Interviewer: The target is the Roadblock/LAMTOR2 domain-containing protein from Exilibacterium tricleocarpae.

Target sequence: MSDSQKKDIDKQIRPVLRELNSTSNAMEASAVISRDGLSIASVMGTGVDPDRLGAMCAALLGLADTTAKELQRGELKQVLLDGAKGVLLLVHIGATHVLALAAKPNINLGMVLLEAKKTAQKLATII

Starting minibinder sequence: SATERRIYVLKVMLEFFQNLYPKFDAAYKKSVADLGPDSELSQDLKTILNIMIRFMKEKREQIAENEALL

Modelled complex:
């Protein structure tokens, strides 16, 4: 993918991420990450290294995906980190990308999962 | 550069597994000592350790490949 194509995809993805983040005031950040760990586009605060976040999310998802298959849980549907200070949700965007979503700890998990899956389906048509 | 960015990402992924591995290795050794190597818990922990070993090998190879492009 050329540098020009990457900039075009970023511009198409960011509005979708902003729309997702606006669904609730509990949604704090979102990013599209390649399975190789590269951050493609993100909507998040200052002081965050998107490539480090992308790498950590991709490593975690890769481990979870393979572990689910090898322990005979089947295809991974999502990864949810439900922490004391917040939620991190990872869902697949097609075969090659990941949607990462960070939210406040008291968010409705059913709603956030539904909105994330809808957004991932939309992003799959752009990527 | 794009290659340098990719190397950075790969190194962070490798670091993730390197930090996680000794924790699971300790759990595996304790499970073997307490329950035996054939217990379900010991086998599951072994599976997870083997997955991490495979990923660390892959990331090391990818790092070497990309460093050769610099």
């Amino acid at each position: 993918m050329s540098d020009s194509q990457k900039k075009d995809i970023d511009k198409q993805i960011r509005p979708v991420l902003r729309e997702l983040n606006s669904t609730s005031n509990a949604m704090e950040a979102s990013a599209v990450i390649s399975r190789d760990g590269l951050s493609i586009a993100s909507v998040m605060g200052t002081g965050v290294d998107p490539d480090r976040l992308g790498a950590m999310c991709a490593a975690l998802l890769g481990l979870a995906d393979t572990t689910a298959k090898e322990l005979q849980r089947g295809e991974l549907k999502q990864v949810l980190l439900d922490g004391a200070k917040g939620v991190l949700l990872l869902v697949h965007i097609g075969a090659t990308h990941v949607l990462a979503l960070a939210a406040k700890p008291n968010i409705n998990l059913g709603m956030v999962l539904l909105e994330a899956k809808k957004t991932a389906q939309k992003l799959a048509t752009i990527i | 550069s794009a290659t340098e960015r990719r190397i950075y990402v790969l190194k962070v992924m490798l670091e993730f597994f390197q930090n996680l591995y000794p924790k699971f290795d300790a759990a595996y050794k304790k499970s073997v000592a307490d329950l035996g190597p054939d217990s379900e818990l010991s086998q599951d922990l072994k599976t997870i350790l083997n997955i991490m070993i495979r990923f660390m090998k892959e990331k090391r190879e990818q790092i070497a490949e990309n460093e050769a492009l610099l």

Designer: Every structure and every effect on binding discussed here is a computer prediction, not a measurement.

Interviewer: The first step is M13Q/F17Y, in the binder's first helix. What happens?

Designer: Predicted binding is stronger, and this becomes the current lead. M13 lay against the target's A55, A58 and A59, and F17 against A59 and L63. Q13 still touches A55 and A59 and adds hydrogen bonds to the target backbone at D36 and A55. Y17 gives up L63 but hydrogen bonds to the backbone of A59. Small residues like alanine leave backbone accessible, which may suit these polar side chains, though neither mutation can take the credit alone.

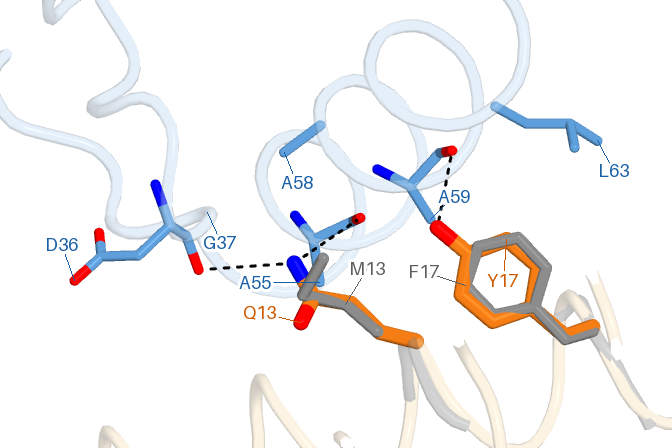
M13Q/F17Y near target D36, A55, A59 and L63, with old side chains in gray, new ones in orange and target residues in blue. In every panel, a dashed line is a polar contact in that particular model; the text goes by what most predictions agree on, which may be fewer bonds.

Interviewer: What about Y8R/L70M, in the first helix and at the binder's tail?

Designer: The pair scores below the current lead. Y8 hydrogen bonded to the target's D49 and rested against D51 and R52, whereas R8 only grazes D51. Position 70 has no lasting contact as either leucine or methionine, so I suspect the loss of the tyrosine.

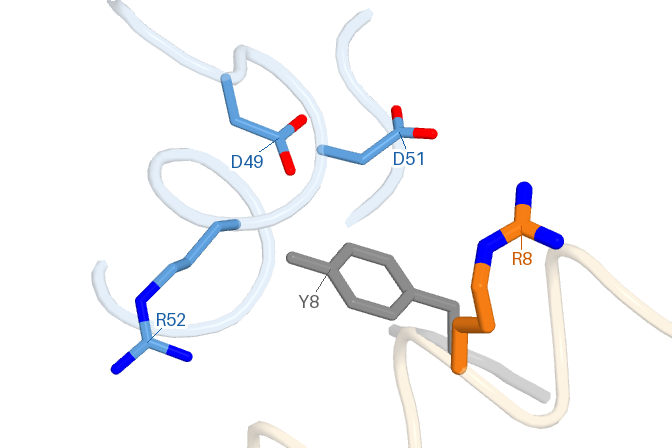
Y8R beside target D49, D51 and R52.

Interviewer: And Y8R on its own?

Designer: Predicted binding is weaker again, so this mutation is enough to do harm. Arginine might seem a natural partner for the target's D49 and D51, but it settles on neither. The tyrosine ring probably holds its hydroxyl in place while offering a flat surface for packing. Y8 stays.

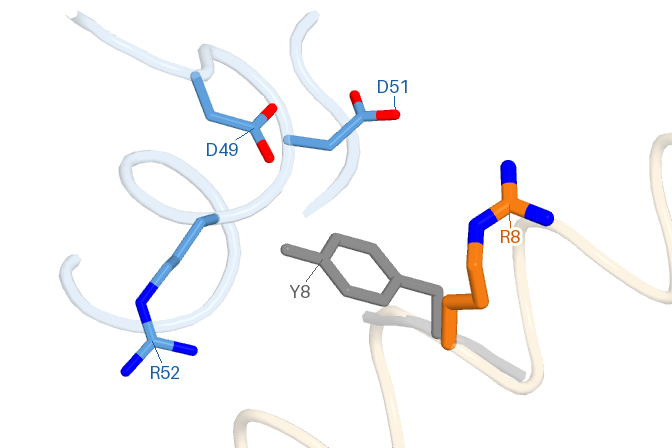
Y8R with target D49, D51 and R52.

Interviewer: How does F16V fare, further along that helix?

Designer: It scores level with the current lead and isn't kept. F16 touched the target's A59 and L60, while valine touches M56 and A59. The binder's Q13 also loses its hydrogen bond to A55. This hydrophobic patch appears to accept a smaller side chain.

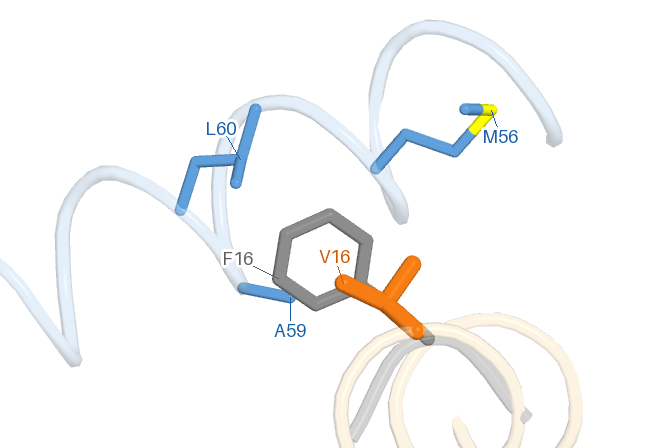
F16V next to target M56, A59 and L60.

Interviewer: In the binder's second helix, what does I48V do?

Designer: Predicted binding is essentially unchanged, so I48 stays. Isoleucine sat against the target's T67, and valine, one carbon smaller, just brushes L63 and T67. That extra bit of packing seems to matter little.

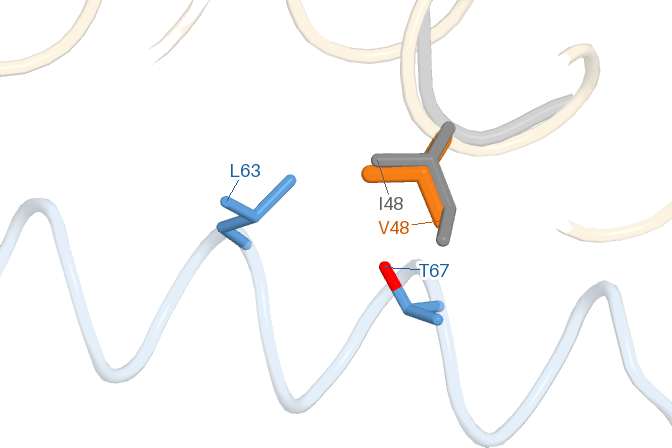
I48V near target L63 and T67.

Interviewer: And D44I, a turn earlier in the same helix?

Designer: It is a far better predicted binder and becomes the current lead. Both side chains touch the target's L71, so the partner is the same and the difference presumably lies in the chemistry. Pressing aspartate against leucine takes water away from a charge without offering it anything in return. Isoleucine can instead bury a hydrophobic surface against another.

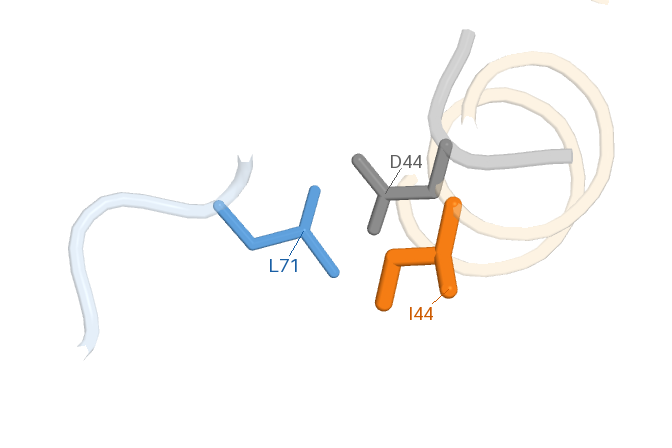
D44I beside target L71.

Interviewer: What comes of I7L, in the first helix?

Designer: The predicted effect is neutral, and it isn't carried forward. Neither side chain keeps any contact with the target. The neighboring binder residue Y8 picks up some packing against the target's D49, without apparent benefit.

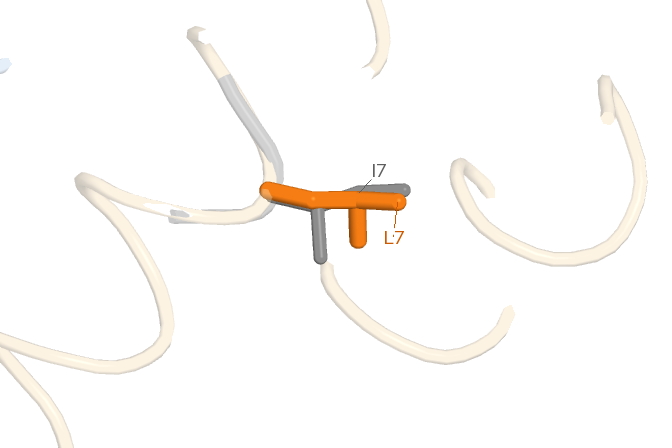
I7L, with no target residue close enough to be drawn.

Interviewer: How about K23A/S42T, one in each of the first two helices?

Designer: They score about the same as the current lead, which stays. Both binder positions are out of steady contact with the target before and after, so removing a charge at one and adding a methyl group at the other probably leaves the interface alone.

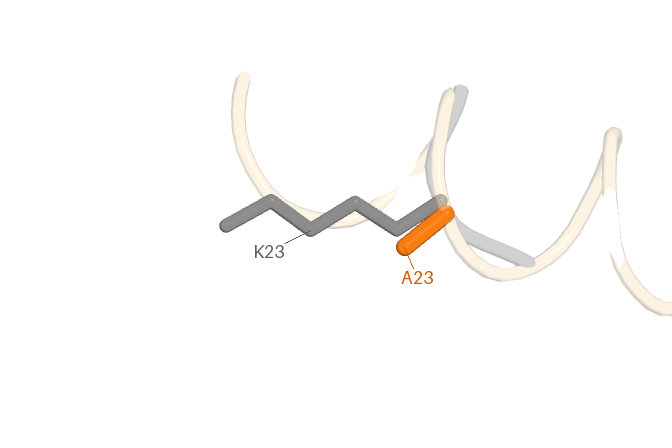
K23A, with no target residue near enough to show.

Interviewer: What is the effect of Q13K/Y17F?

Designer: The predicted effect is negative, and the pair is dropped. K13 lies against the target's A55, A58 and A59, and F17 against A59 and L63, much as in the starting design. The hydrogen bonds to the backbone of D36, A55 and A59 disappear, and the binder's R5 ends up near the target's similarly charged K6. This supports the value of the Q13 and Y17 pairing, without telling us which matters more.

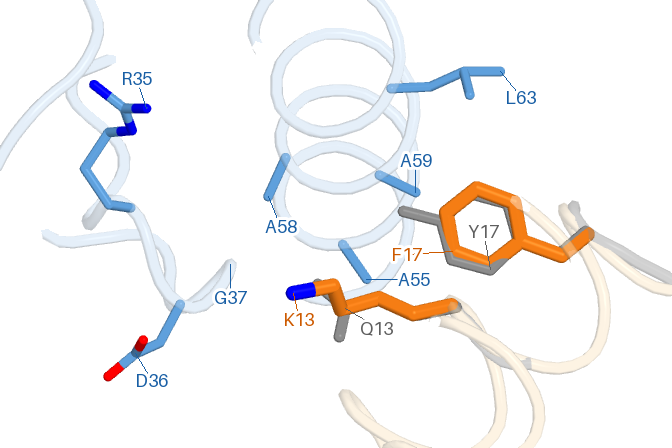
Q13K/Y17F among target D36, A55, A58, A59 and L63.

Interviewer: And A2E, near the binder's N terminus?

Designer: Predicted binding hardly moves, so A2 remains. Alanine had no steady partner, and glutamate forms a salt bridge with the target's K6. Charge pairs at the edge of an interface often add little, because water already satisfies both partners, and that may be the case here.

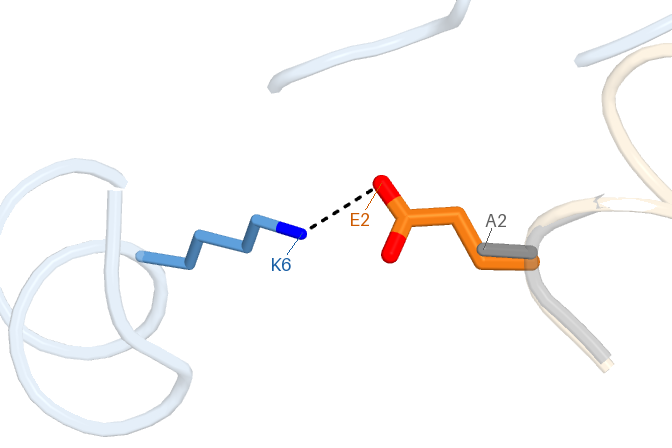
A2E with target K6.

Interviewer: What happens with I51H, in the second helix?

Designer: Predicted binding is much weaker, and the mutation is discarded. I51 nestled among the target's L63, T66, T67 and E70. With histidine there is no reliable placement of the binder, so I can't describe new contacts. A flat, polar ring is plausibly a poor fit for a spot that held a branched hydrocarbon.

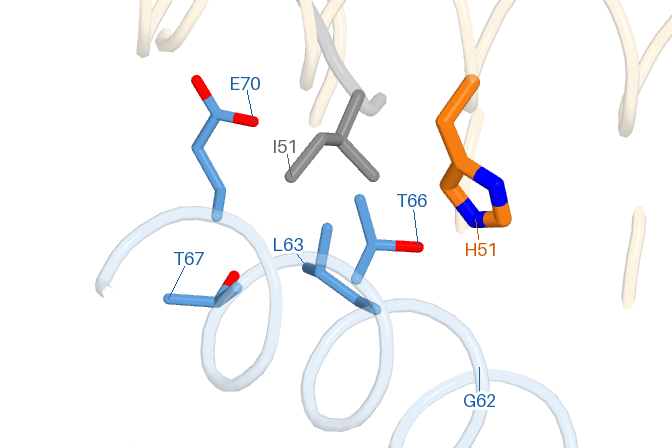
I51H near target L63, T66, T67 and E70.

Interviewer: How does F16V/I51L compare?

Designer: It scores far below the current lead and isn't kept. V16 again trades the target's L60 for M56, and the binder's Q13 again loses its bond to A55. L51 touches the same L63, T66, T67 and E70 as isoleucine, so the contacts don't explain the drop. Since F16V alone was neutral in an earlier lead, I51L is the likelier cause. Together with the histidine result, that suggests this site needs isoleucine's shape as well as its hydrophobicity.

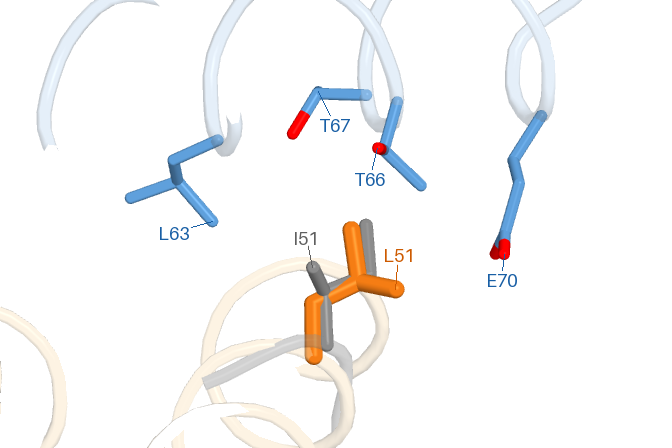
I51L against target L63, T66, T67 and E70.

Interviewer: The next step is V12W/F55Y, one in each helix. What is the outcome?

Designer: This is a much poorer predicted binder, so the current lead stands. V12 touched the target's R52 and A55, but tryptophan keeps only R52. Nearby, the binder's E15 loses its salt bridge to R52, Y8 its packing on R52, and Q13 its bond to A55. F55 covered the target's G62, L63 and T66, while Y55 loses L63 and hydrogen bonds to T66 and the backbone of G62. Tryptophan may crowd its neighbors, or the hydroxyl may pull the ring out of place. Either way, the new hydrogen bonds don't rescue the pair.

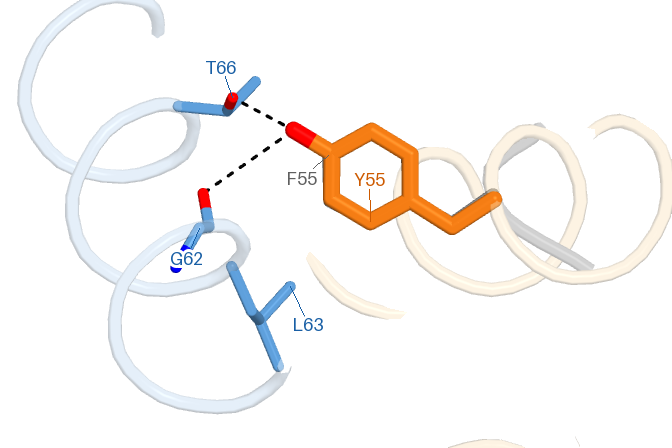
F55Y beside target G62, L63 and T66.

Interviewer: What about the adjacent mutations V12M/Q13D?

Designer: The predicted effect is strongly negative, and neither is kept. V12 sat against the target's R52 and A55, and Q13 bonded to the backbone of D36 and A55. The mutant's position on the target is too uncertain to read contacts from. Aspartate is shorter than glutamine, lacks its hydrogen bond donor and could be repelled by D36, while methionine may be too long for valine's place. Either or both could be responsible.

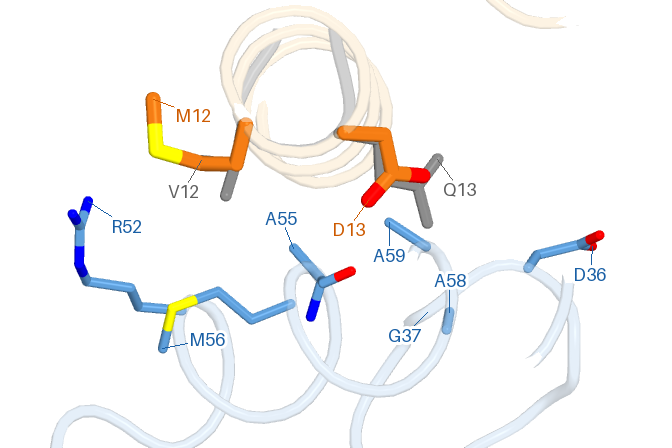
V12M/Q13D near target D36, R52, A55 and A59.

Interviewer: And N19T, later in the first helix?

Designer: It scores on a par with the current lead, and N19 stays. Neither asparagine nor threonine holds a contact with the target, which fits the lack of effect.

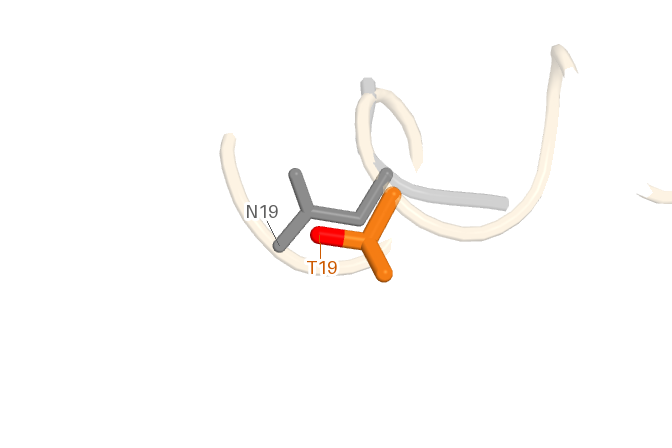
N19T, with no target residue within drawing range.

Interviewer: What does F16L/R54N do?

Designer: Predicted binding is weaker, so the pair is set aside. Leucine at binder position 16 keeps the target's L60 and exchanges A59 for M56. In the second helix, R54 formed a salt bridge with the target's E70, and the shorter, neutral asparagine makes no lasting contact. Since position 16 tolerated valine, I lean toward the lost salt bridge as the reason, but neither mutation appears alone.

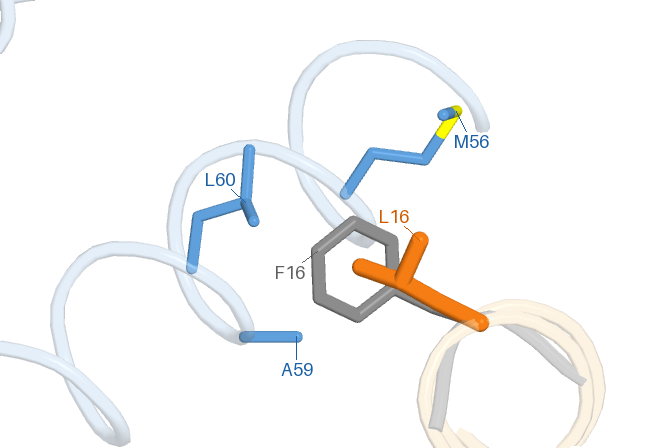
F16L with target M56, A59 and L60.

Interviewer: How does V9T/I48K turn out?

Designer: It scores far below the current lead and is dropped. V9 rested on the target's G37, L38 and A55. Threonine, similar in shape but with a hydroxyl replacing a methyl, loses L38. K48 still touches the target's T67 but puts a charge where isoleucine was. Both mutations make hydrophobic contacts more polar, which probably costs something, though I can't divide the loss between them.

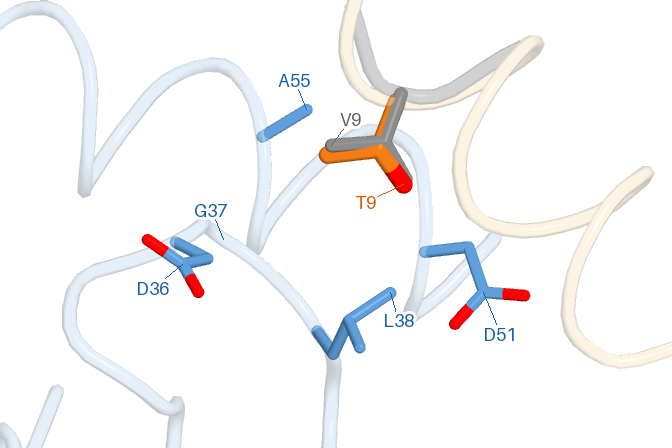
V9T near target G37, L38 and A55.

Interviewer: Which design is best overall, then?

Designer: The one carrying M13Q/F17Y/D44I. Its predicted binding is far stronger than the starting design's, and its interface is modelled with confidence.

Final sequence: SATERRIYVLKVQLEFYQNLYPKFDAAYKKSVADLGPDSELSQILKTILNIMIRFMKEKREQIAENEALL

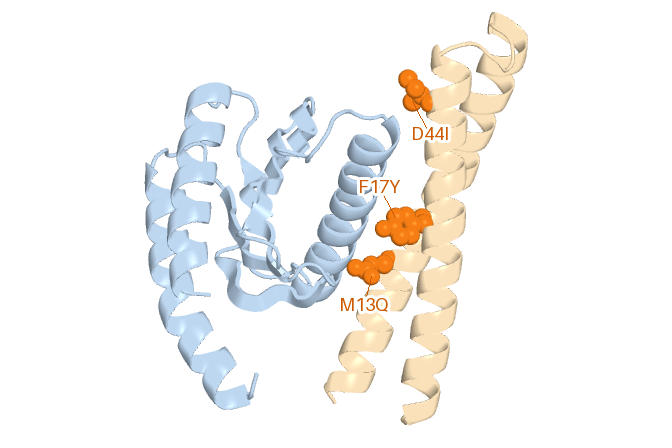
The whole final complex, with the target in pale blue, the binder in pale orange and the side chains that differ from the start as orange spheres.

Interviewer: What does this target want from a binder?

Designer: The predictions favor two helices with closely fitted hydrophobic side chains and a few well-placed polar ones. On the binder's second helix, the clearest preferences are a hydrophobic residue such as isoleucine at 44, against the target's L71, and isoleucine at 51, among L63, T66, T67 and E70. On the first helix, they favor tyrosine at 8, beside the target's D49, D51 and R52, and glutamine at 13 with tyrosine at 17, reaching the target backbone at D36, A55 and A59.

The evidence is less direct for keeping the binder's V9 and V12 small and nonpolar, F55 over the target's G62 and L63, and R54 paired with E70, because those changed only in pairs. The binder's R5, R6 and E15 form salt bridges with the target's D51, D36 and R52 respectively, but were never varied. Binder positions 16 and 48 each accept valine, and mutations away from the interface do little.

The predictions argue against aspartate at binder position 44, arginine at 8, and histidine or probably even leucine at 51. More tentatively, they discourage bulk at 12, a charge at 13 or 48, and polarity at 9. They also caution against counting on a new salt bridge or hydrogen bond, especially one that comes with a loss of close packing.